# Side-chain changes in a minibinder against a DUF1795 domain-containing protein

The target is a DUF1795 domain-containing protein from Verrucomicrobiales, possibly a single domain of it.

Target sequence: MRIVLIVTAAILLTGCRKPESSIHVMESRRLTLHDRVYPGDYKDAPPIGWRRLPGTQFRLINYVAGENDSVEIVVGETQGDLLANANRWLGQFGLSPVQSLEFLGGTEMLGKKAYLVEGDGTYSPGMGKLPREDYAMIGVIRESSLNLITLKMTGPAEEVGKQREAFYEYMRGFEAIYDHKIDSSIEEVKIETGEGGE

Starting minibinder, 88 residues: MTPRERLENLLNFLYNFDLRRIIRYFLRKIAEAGGKEAKKLEKELKKAKKEHLKEMKKFAKEMRKQLDKYKGDPELQQEFVQSLENLL

This is the structural model for those sequences.
Amino acid sequence: MRIVLIVTAAILLTGCRKPESSIHVMESRRLTLHDRVYPGDYKDAPPIGWRRLPGTQFRLINYVAGENDSVEIVVGETQGDLLANANRWLGQFGLSPVQSLEFLGGTEMLGKKAYLVEGDGTYSPGMGKLPREDYAMIGVIRESSLNLITLKMTGPAEEVGKQREAFYEYMRGFEAIYDHKIDSSIEEVKIETGEGGE
Amino acid sequence: MTPRERLENLLNFLYNFDLRRIIRYFLRKIAEAGGKEAKKLEKELKKAKKEHLKEMKKFAKEMRKQLDKYKGDPELQQEFVQSLENLL
């Protein structure tokens, strides 16, 4: 797993949060068996000018947009509490956590209530990447029967502003293509561990 | 939760997330096909599940090994796990 080793080197040197090594983690989790053959849970219609990047285990749908591909749009799913995830996103921009969901903006995604998580500031992507000044986020989180559905745009604040209308149009055109009956029959299986870090 | 518990939670989430896609794909194909083709697809599903588990075990072993390299530095362990979570 080369990506993990790259990230490790960046972490060990606290001032080395500069390297983009953390991005390489995604390549090592590419499971060729289902990456391109098994369609995602969602059907979408990207605006003109958005370019799709390959998906990963962490990110279902990836786009770049704007000048120099500086805006990133990511569709994914995550687990856990909605408020906790919203506050994690706010924390990446150096923003204070909110105390409850009522302090987040409201919107609609996939026909149901969703929460807006917006902010601007110095963006800390994590894992050895340098903080990025004058960045902004438009984030959307919605509950589903299984997980949280996430849609997030990040980039330089000016470029995010130019993409704002397109982002909301994209969100409104989003469709789910999974079958709740089939999905509810799937059991969770804990990953069998070998000897610890072996 | 400890950094190790958070990592295990994340690994379990990733395993099941992709497992659901694999199972969903094959169940739809099996329902469409019927008959002898469905039996073939059932065997392919079993094979796909085994391959997925093998790859996830490999990934998990590498992530646990990485976390263990930070033993004795709780802040680095927390940062490592948080950076993985932040990919979501």

The binder has three helices. Helix 1 lies across the target's strand residues Leu60, Glu77 and Thr78 and reaches the loops around Tyr38 and Ile186. Helix 3 meets the target's Phe58, Arg88 and Met127, while helix 2 touches the stretch near Ile191. All structures and binding changes here are computed predictions, not laboratory observations. Each variant is compared with the working design, the best one so far.

## E85I

In helix 3, the binder's Glu85 hydrogen-bonds through its backbone to target Arg88. True or false: E85I would impair recognition of the target?

Result: False; recognition is predicted to improve. Ile85 keeps the backbone bond and also rests against Arg88, so a nonpolar side chain probably suits the hydrocarbon stem of that arginine. E85I enters the working design.

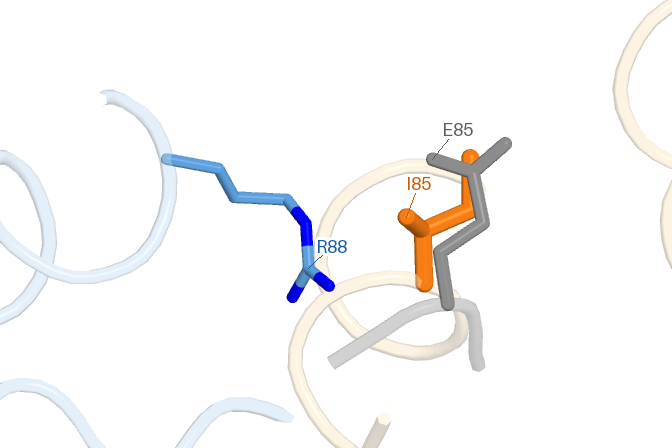
E85I beside target Arg88, with the old side chain gray, the new one orange and the target's residues blue. The close-ups each come from a single predicted structure, whose polar contacts are dashed; only those that persist from model to model count as bonds in the text.

## L87E

The binder's Leu87, at the end of helix 3, lies against target Phe58 and Met127. For someone deciding whether to order L87E, is it predicted to bind better or worse?

Result: Neither; modelled binding is about the same. The binder shifts, and Glu87 leaves Met127, stays against Phe58 and forms a salt bridge with target Arg59. The charge pair may offset the lost hydrophobic contact. Leu87 stays.

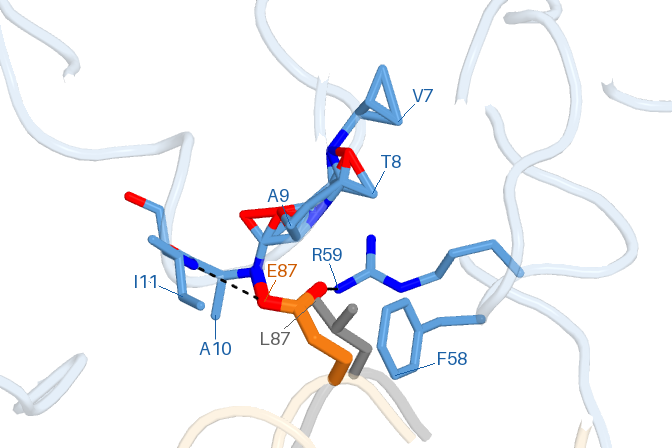
L87E with target residues including Phe58 and Arg59.

## F17Y+I22D+L87Y

In helix 1, the binder's Phe17 touches target Leu60 and Glu77, and its Ile22 touches target Tyr38. Its Leu87 meets target Phe58 and Met127. Would F17Y+I22D+L87Y be expected to raise or lower binding?

Result: Lower it sharply, most likely. No reliable bound arrangement emerges, and the variant is dropped. Placing a charge against the Tyr38 ring could be costly, but the three effects cannot be separated.

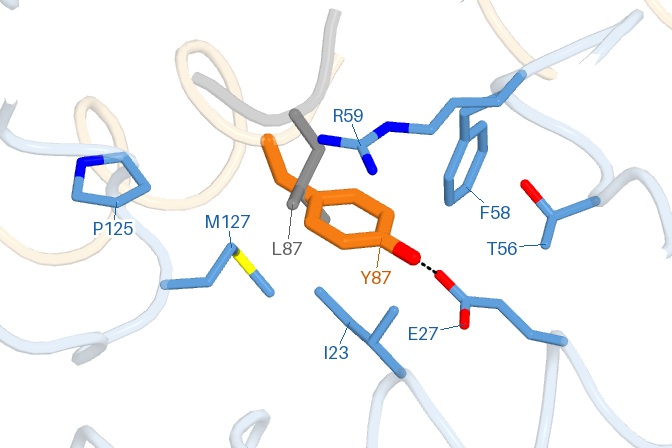
L87Y with target residues including Phe58, Arg59 and Met127.

## N86S

The binder's Asn86, in helix 3, sits against target Gln92. Is N86S worth pursuing for binding?

Result: No, it is predicted to bind far worse, and the model cannot place it with any certainty. Serine may be too short to preserve the contact that the asparagine makes with this target helix. Asn86 stays.

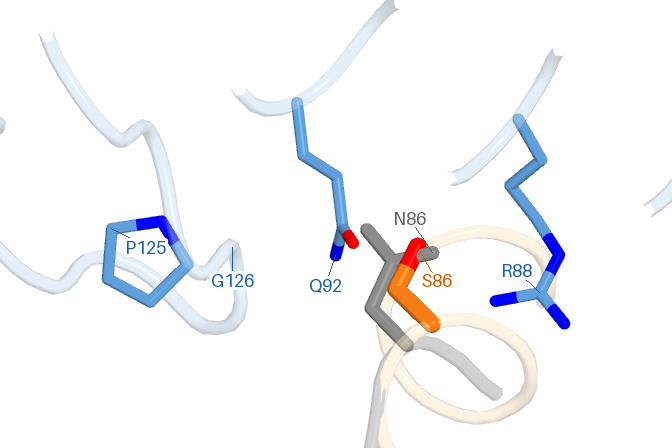
N86S with target Arg88, Gln92, Pro125 and Gly126.

## L27M

The binder's Leu27, in helix 1, leans on the target's loop residue Ile182. Does L27M leave binding intact?

Result: Yes, predicted binding is essentially untouched. The binder moves, and Met27 finds no lasting partner on the target, which suggests that the Ile182 contact is dispensable. The working design keeps Leu27.

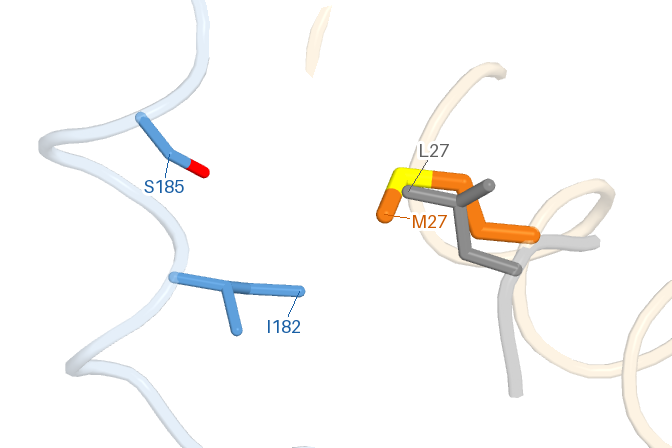
L27M with target Ile182 and Ser185.

## K58E

The binder's Lys58, in helix 2, touches target Arg29, bringing two positive charges close together. Is it true that K58E would impair recognition?

Result: Not true; computed recognition stays steady. The like-charge pairing disappears, but Glu58 makes no consistent target contact in its place. This position seems peripheral, and the mutation is not kept.

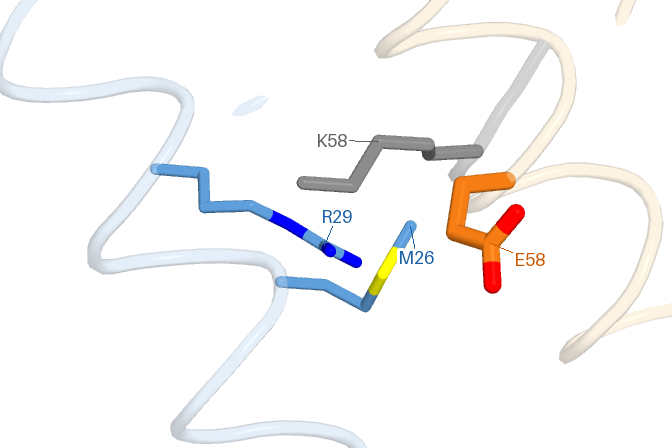
K58E with target Met26 and Arg29.

## E8N

The binder's Glu8, early in helix 1, only grazes target Thr193. If E8N were ordered, should it be expected to bind better or worse?

Result: Neither; the prediction is about the same. Asn8 sits more closely against Thr193, while small contacts come and go elsewhere, apparently with no net benefit. The working design is unchanged.

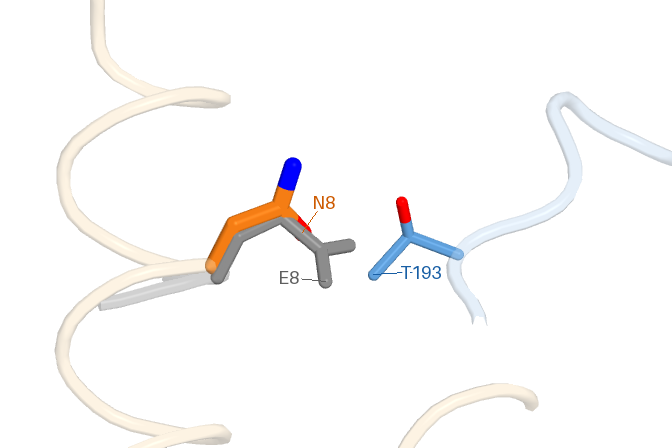
E8N beside target Thr193.

## F13Q

The binder's Phe13, in helix 1, covers target Glu77, Thr78 and Gln79. Relative to the working design, would F13Q raise or lower binding?

Result: It is expected to lower it greatly, and no dependable complex is modelled. Although these target residues are polar, a broad ring probably covers their backbone and side-chain carbons in a way that flexible glutamine cannot. Phe13 stays.

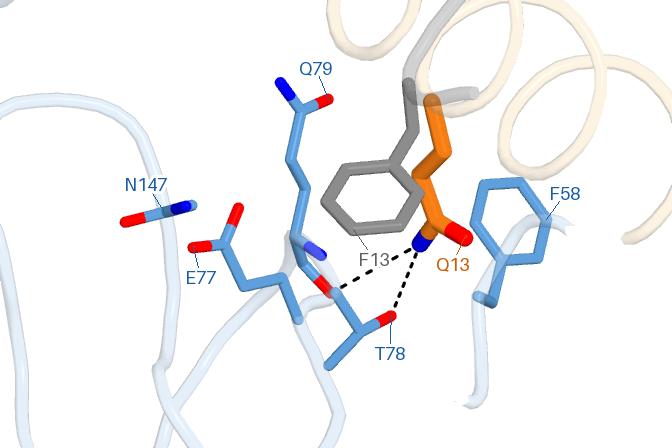
F13Q with target Phe58, Glu77, Thr78, Gln79 and Asn147.

## I85D

The binder's Ile85 rests against target Arg88 and hydrogen-bonds to it through the backbone. Is I85D a variant to pursue?

Result: No, predicted binding is far worse, with no well-defined docking. Aspartate might seem a natural partner for arginine, yet both acidic residues tried here fare worse than isoleucine. Packing seems to matter more than charge, and aspartate's poor fit in helices may add to the loss. Ile85 stays.

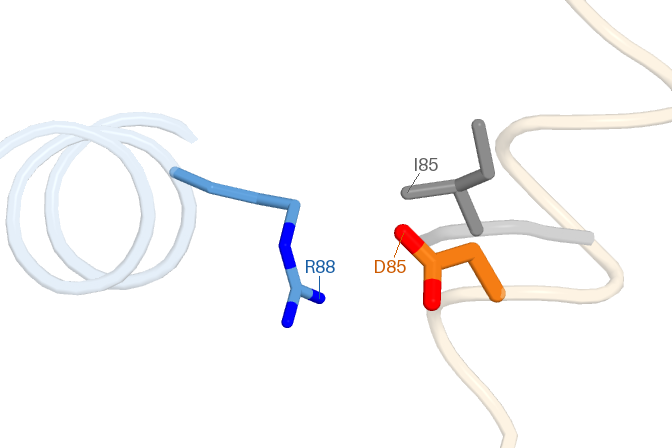
I85D beside target Arg88.

## L27Y+S83E+L87A

The binder's Leu27 touches target Ile182. In helix 3, its Ser83 sits against target Gly126 and Met127, and its Leu87 against target Phe58 and Met127. Does L27Y+S83E+L87A leave binding intact?

Result: No, modelled binding is severely impaired, and the binder's placement becomes uncertain. Glutamate may crowd the Gly126 loop while alanine strips away hydrophobic contact, though no single mutation can be blamed. None is carried forward.

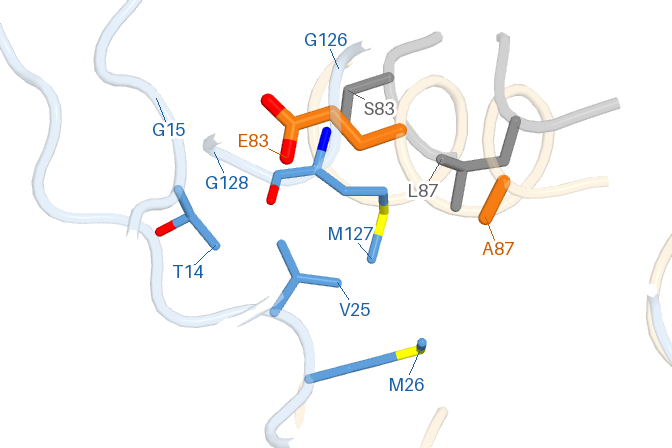
S83E and L87A with target residues including Gly126, Met127 and Gly128.

## E79Q

The binder's Glu79, in helix 3, forms a salt bridge with target Arg17. True or false: E79Q would impair recognition?

Result: False; recognition holds steady in the prediction. Gln79 loses the bridge and gains no stable replacement, so this charge pair probably contributes little. The working design retains Glu79.

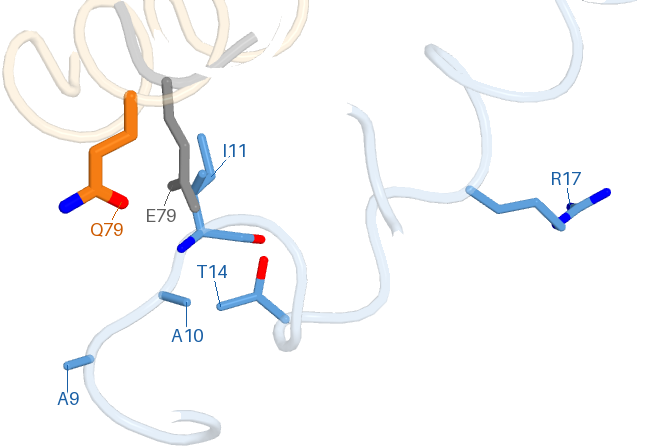
E79Q with target residues including Thr14 and Arg17.

## F17V

The binder's Phe17 lies on the target's strand residues Leu60 and Glu77. Before F17V is ordered, is it predicted to bind better or worse than the working design?

Result: Better; predicted binding improves. Val17 only brushes target Leu60, Glu77 and Asn147, so its contacts do not explain the gain. Perhaps removing a bulky ring lets helix 1 sit more comfortably. F17V joins E85I in the working design.

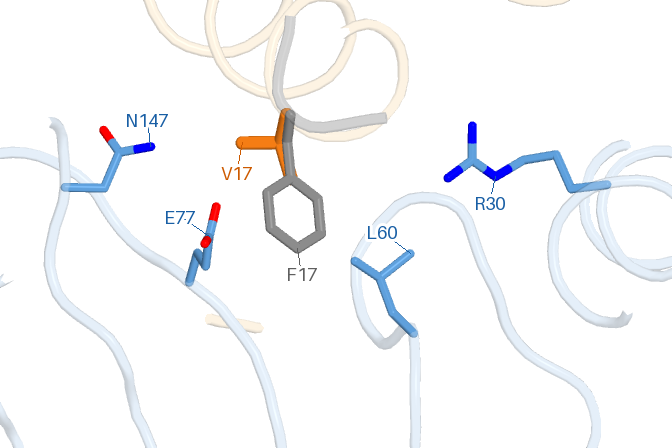
F17V with target Arg30, Leu60, Glu77 and Asn147.

## D18K+I23T+L87E

In helix 1, the binder's Asp18 hydrogen-bonds to target His34, and its Ile23 touches target Ile186. Its Leu87 still meets target Phe58 and Met127. Would D18K+I23T+L87E be expected to raise or lower binding?

Result: Neither; computed binding is about unchanged. Lys18 turns to target Leu33 and Leu60, Thr23 keeps the Ile186 contact, and Glu87 stays on Phe58 while pairing with target Lys129. The binder's Arg20 also gains a salt bridge to target Glu77. Gains and losses appear to balance, and the variant is not adopted.

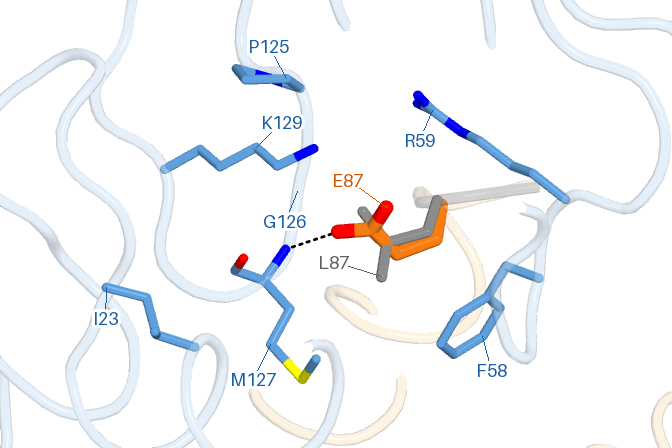
L87E with target residues including Phe58, Met127 and Lys129.

## D18K+R21Y+I23T

The binder's Arg21, in helix 1, touches target Leu60 and forms salt bridges with target Asp41 and Glu77. Its Asp18 and Ile23 meet target His34 and Ile186, respectively. Is D18K+R21Y+I23T worth pursuing for binding?

Result: Yes, it is predicted to bind better. The binder shifts, and Tyr21 nestles among target Pro39, Gly40, Tyr42, Leu60 and Glu77. Its side chain hydrogen-bonds to Glu77, and its backbone to that of Gly40. Lys18 touches Leu60, Thr23 stays on Ile186, and the binder's Arg20 again pairs with Glu77.

Tyrosine offers a ring for the nonpolar parts of this patch and a hydroxyl for the acid. D18K and I23T brought no gain alongside L87E, which points toward R21Y, although it is never tested alone. All three mutations are carried forward.

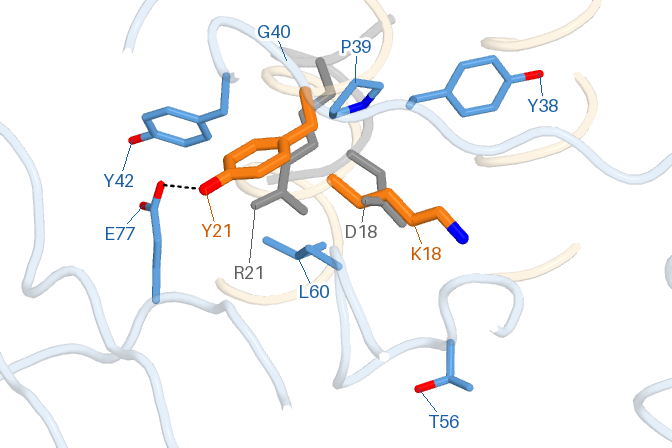
R21Y and D18K with target residues including Pro39, Gly40, Tyr42, Leu60 and Glu77.

## N12H+Y25L+I85T

In helix 1, the binder's Asn12 touches target Lys190 and hydrogen-bonds to the backbone of target Ile191, while its Tyr25 lies on target Tyr38 and Pro39. Its Ile85 rests on target Arg88. Does N12H+Y25L+I85T leave binding intact?

Result: Yes, predicted binding is much the same. The binder repositions, leaving His12 in faint contact with Ile191 and Leu25 with target Gly40. Thr85, branched and uncharged like isoleucine, keeps both interactions with Arg88. The contacts do not show why the losses in helix 1 are tolerated. The variant is not adopted.

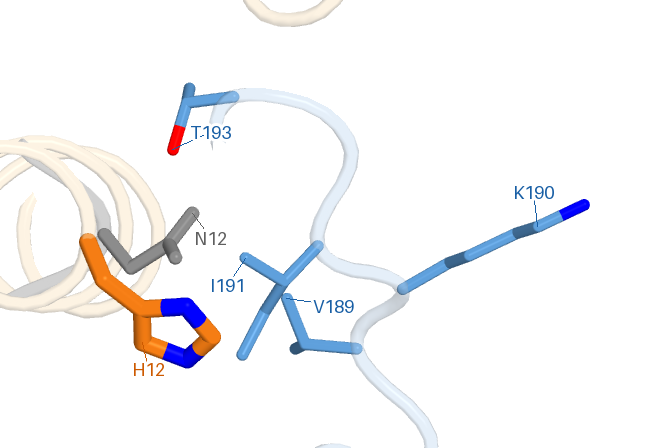
N12H with target Val189, Lys190, Ile191 and Thr193.

## F17V+D18K+R21Y+I23T+E85I

These five mutations make up the best design overall, which is predicted to bind far better than the start and has a well-defined modelled interface.

Final sequence: MTPRERLENLLNFLYNVKLRYITRYFLRKIAEAGGKEAKKLEKELKKAKKEHLKEMKKFAKEMRKQLDKYKGDPELQQEFVQSLINLL

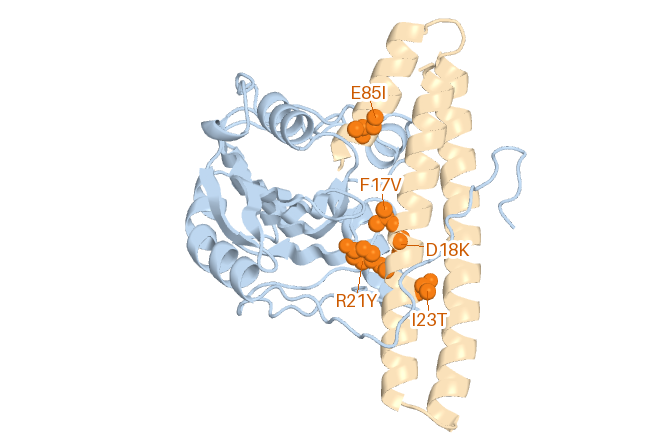
The whole final complex, with the target pale blue, the binder pale orange and the side chains that differ from the start as orange spheres.

## What this target wants from a binder

Along binder helix 1, the predictions favor phenylalanine at position 13, over target Glu77 to Gln79, and compact valine rather than phenylalanine at 17. They also favor tyrosine at 21, between the target's Pro39 loop and Glu77, at least when the binder also carries Lys18 and Thr23.

On helix 3, they favor a branched, uncharged side chain at 85 against target Arg88, and asparagine at 86 beside target Gln92. Position 87 accepts leucine or glutamate, both of which reach target Phe58. The single changes at binder positions 8, 27, 58 and 79 make little predicted difference.

The predictions argue against glutamine at 13, serine at 86, and the combinations F17Y+I22D+L87Y and L27Y+S83E+L87A. They also disfavor an acid at 85, despite the target arginine next to it.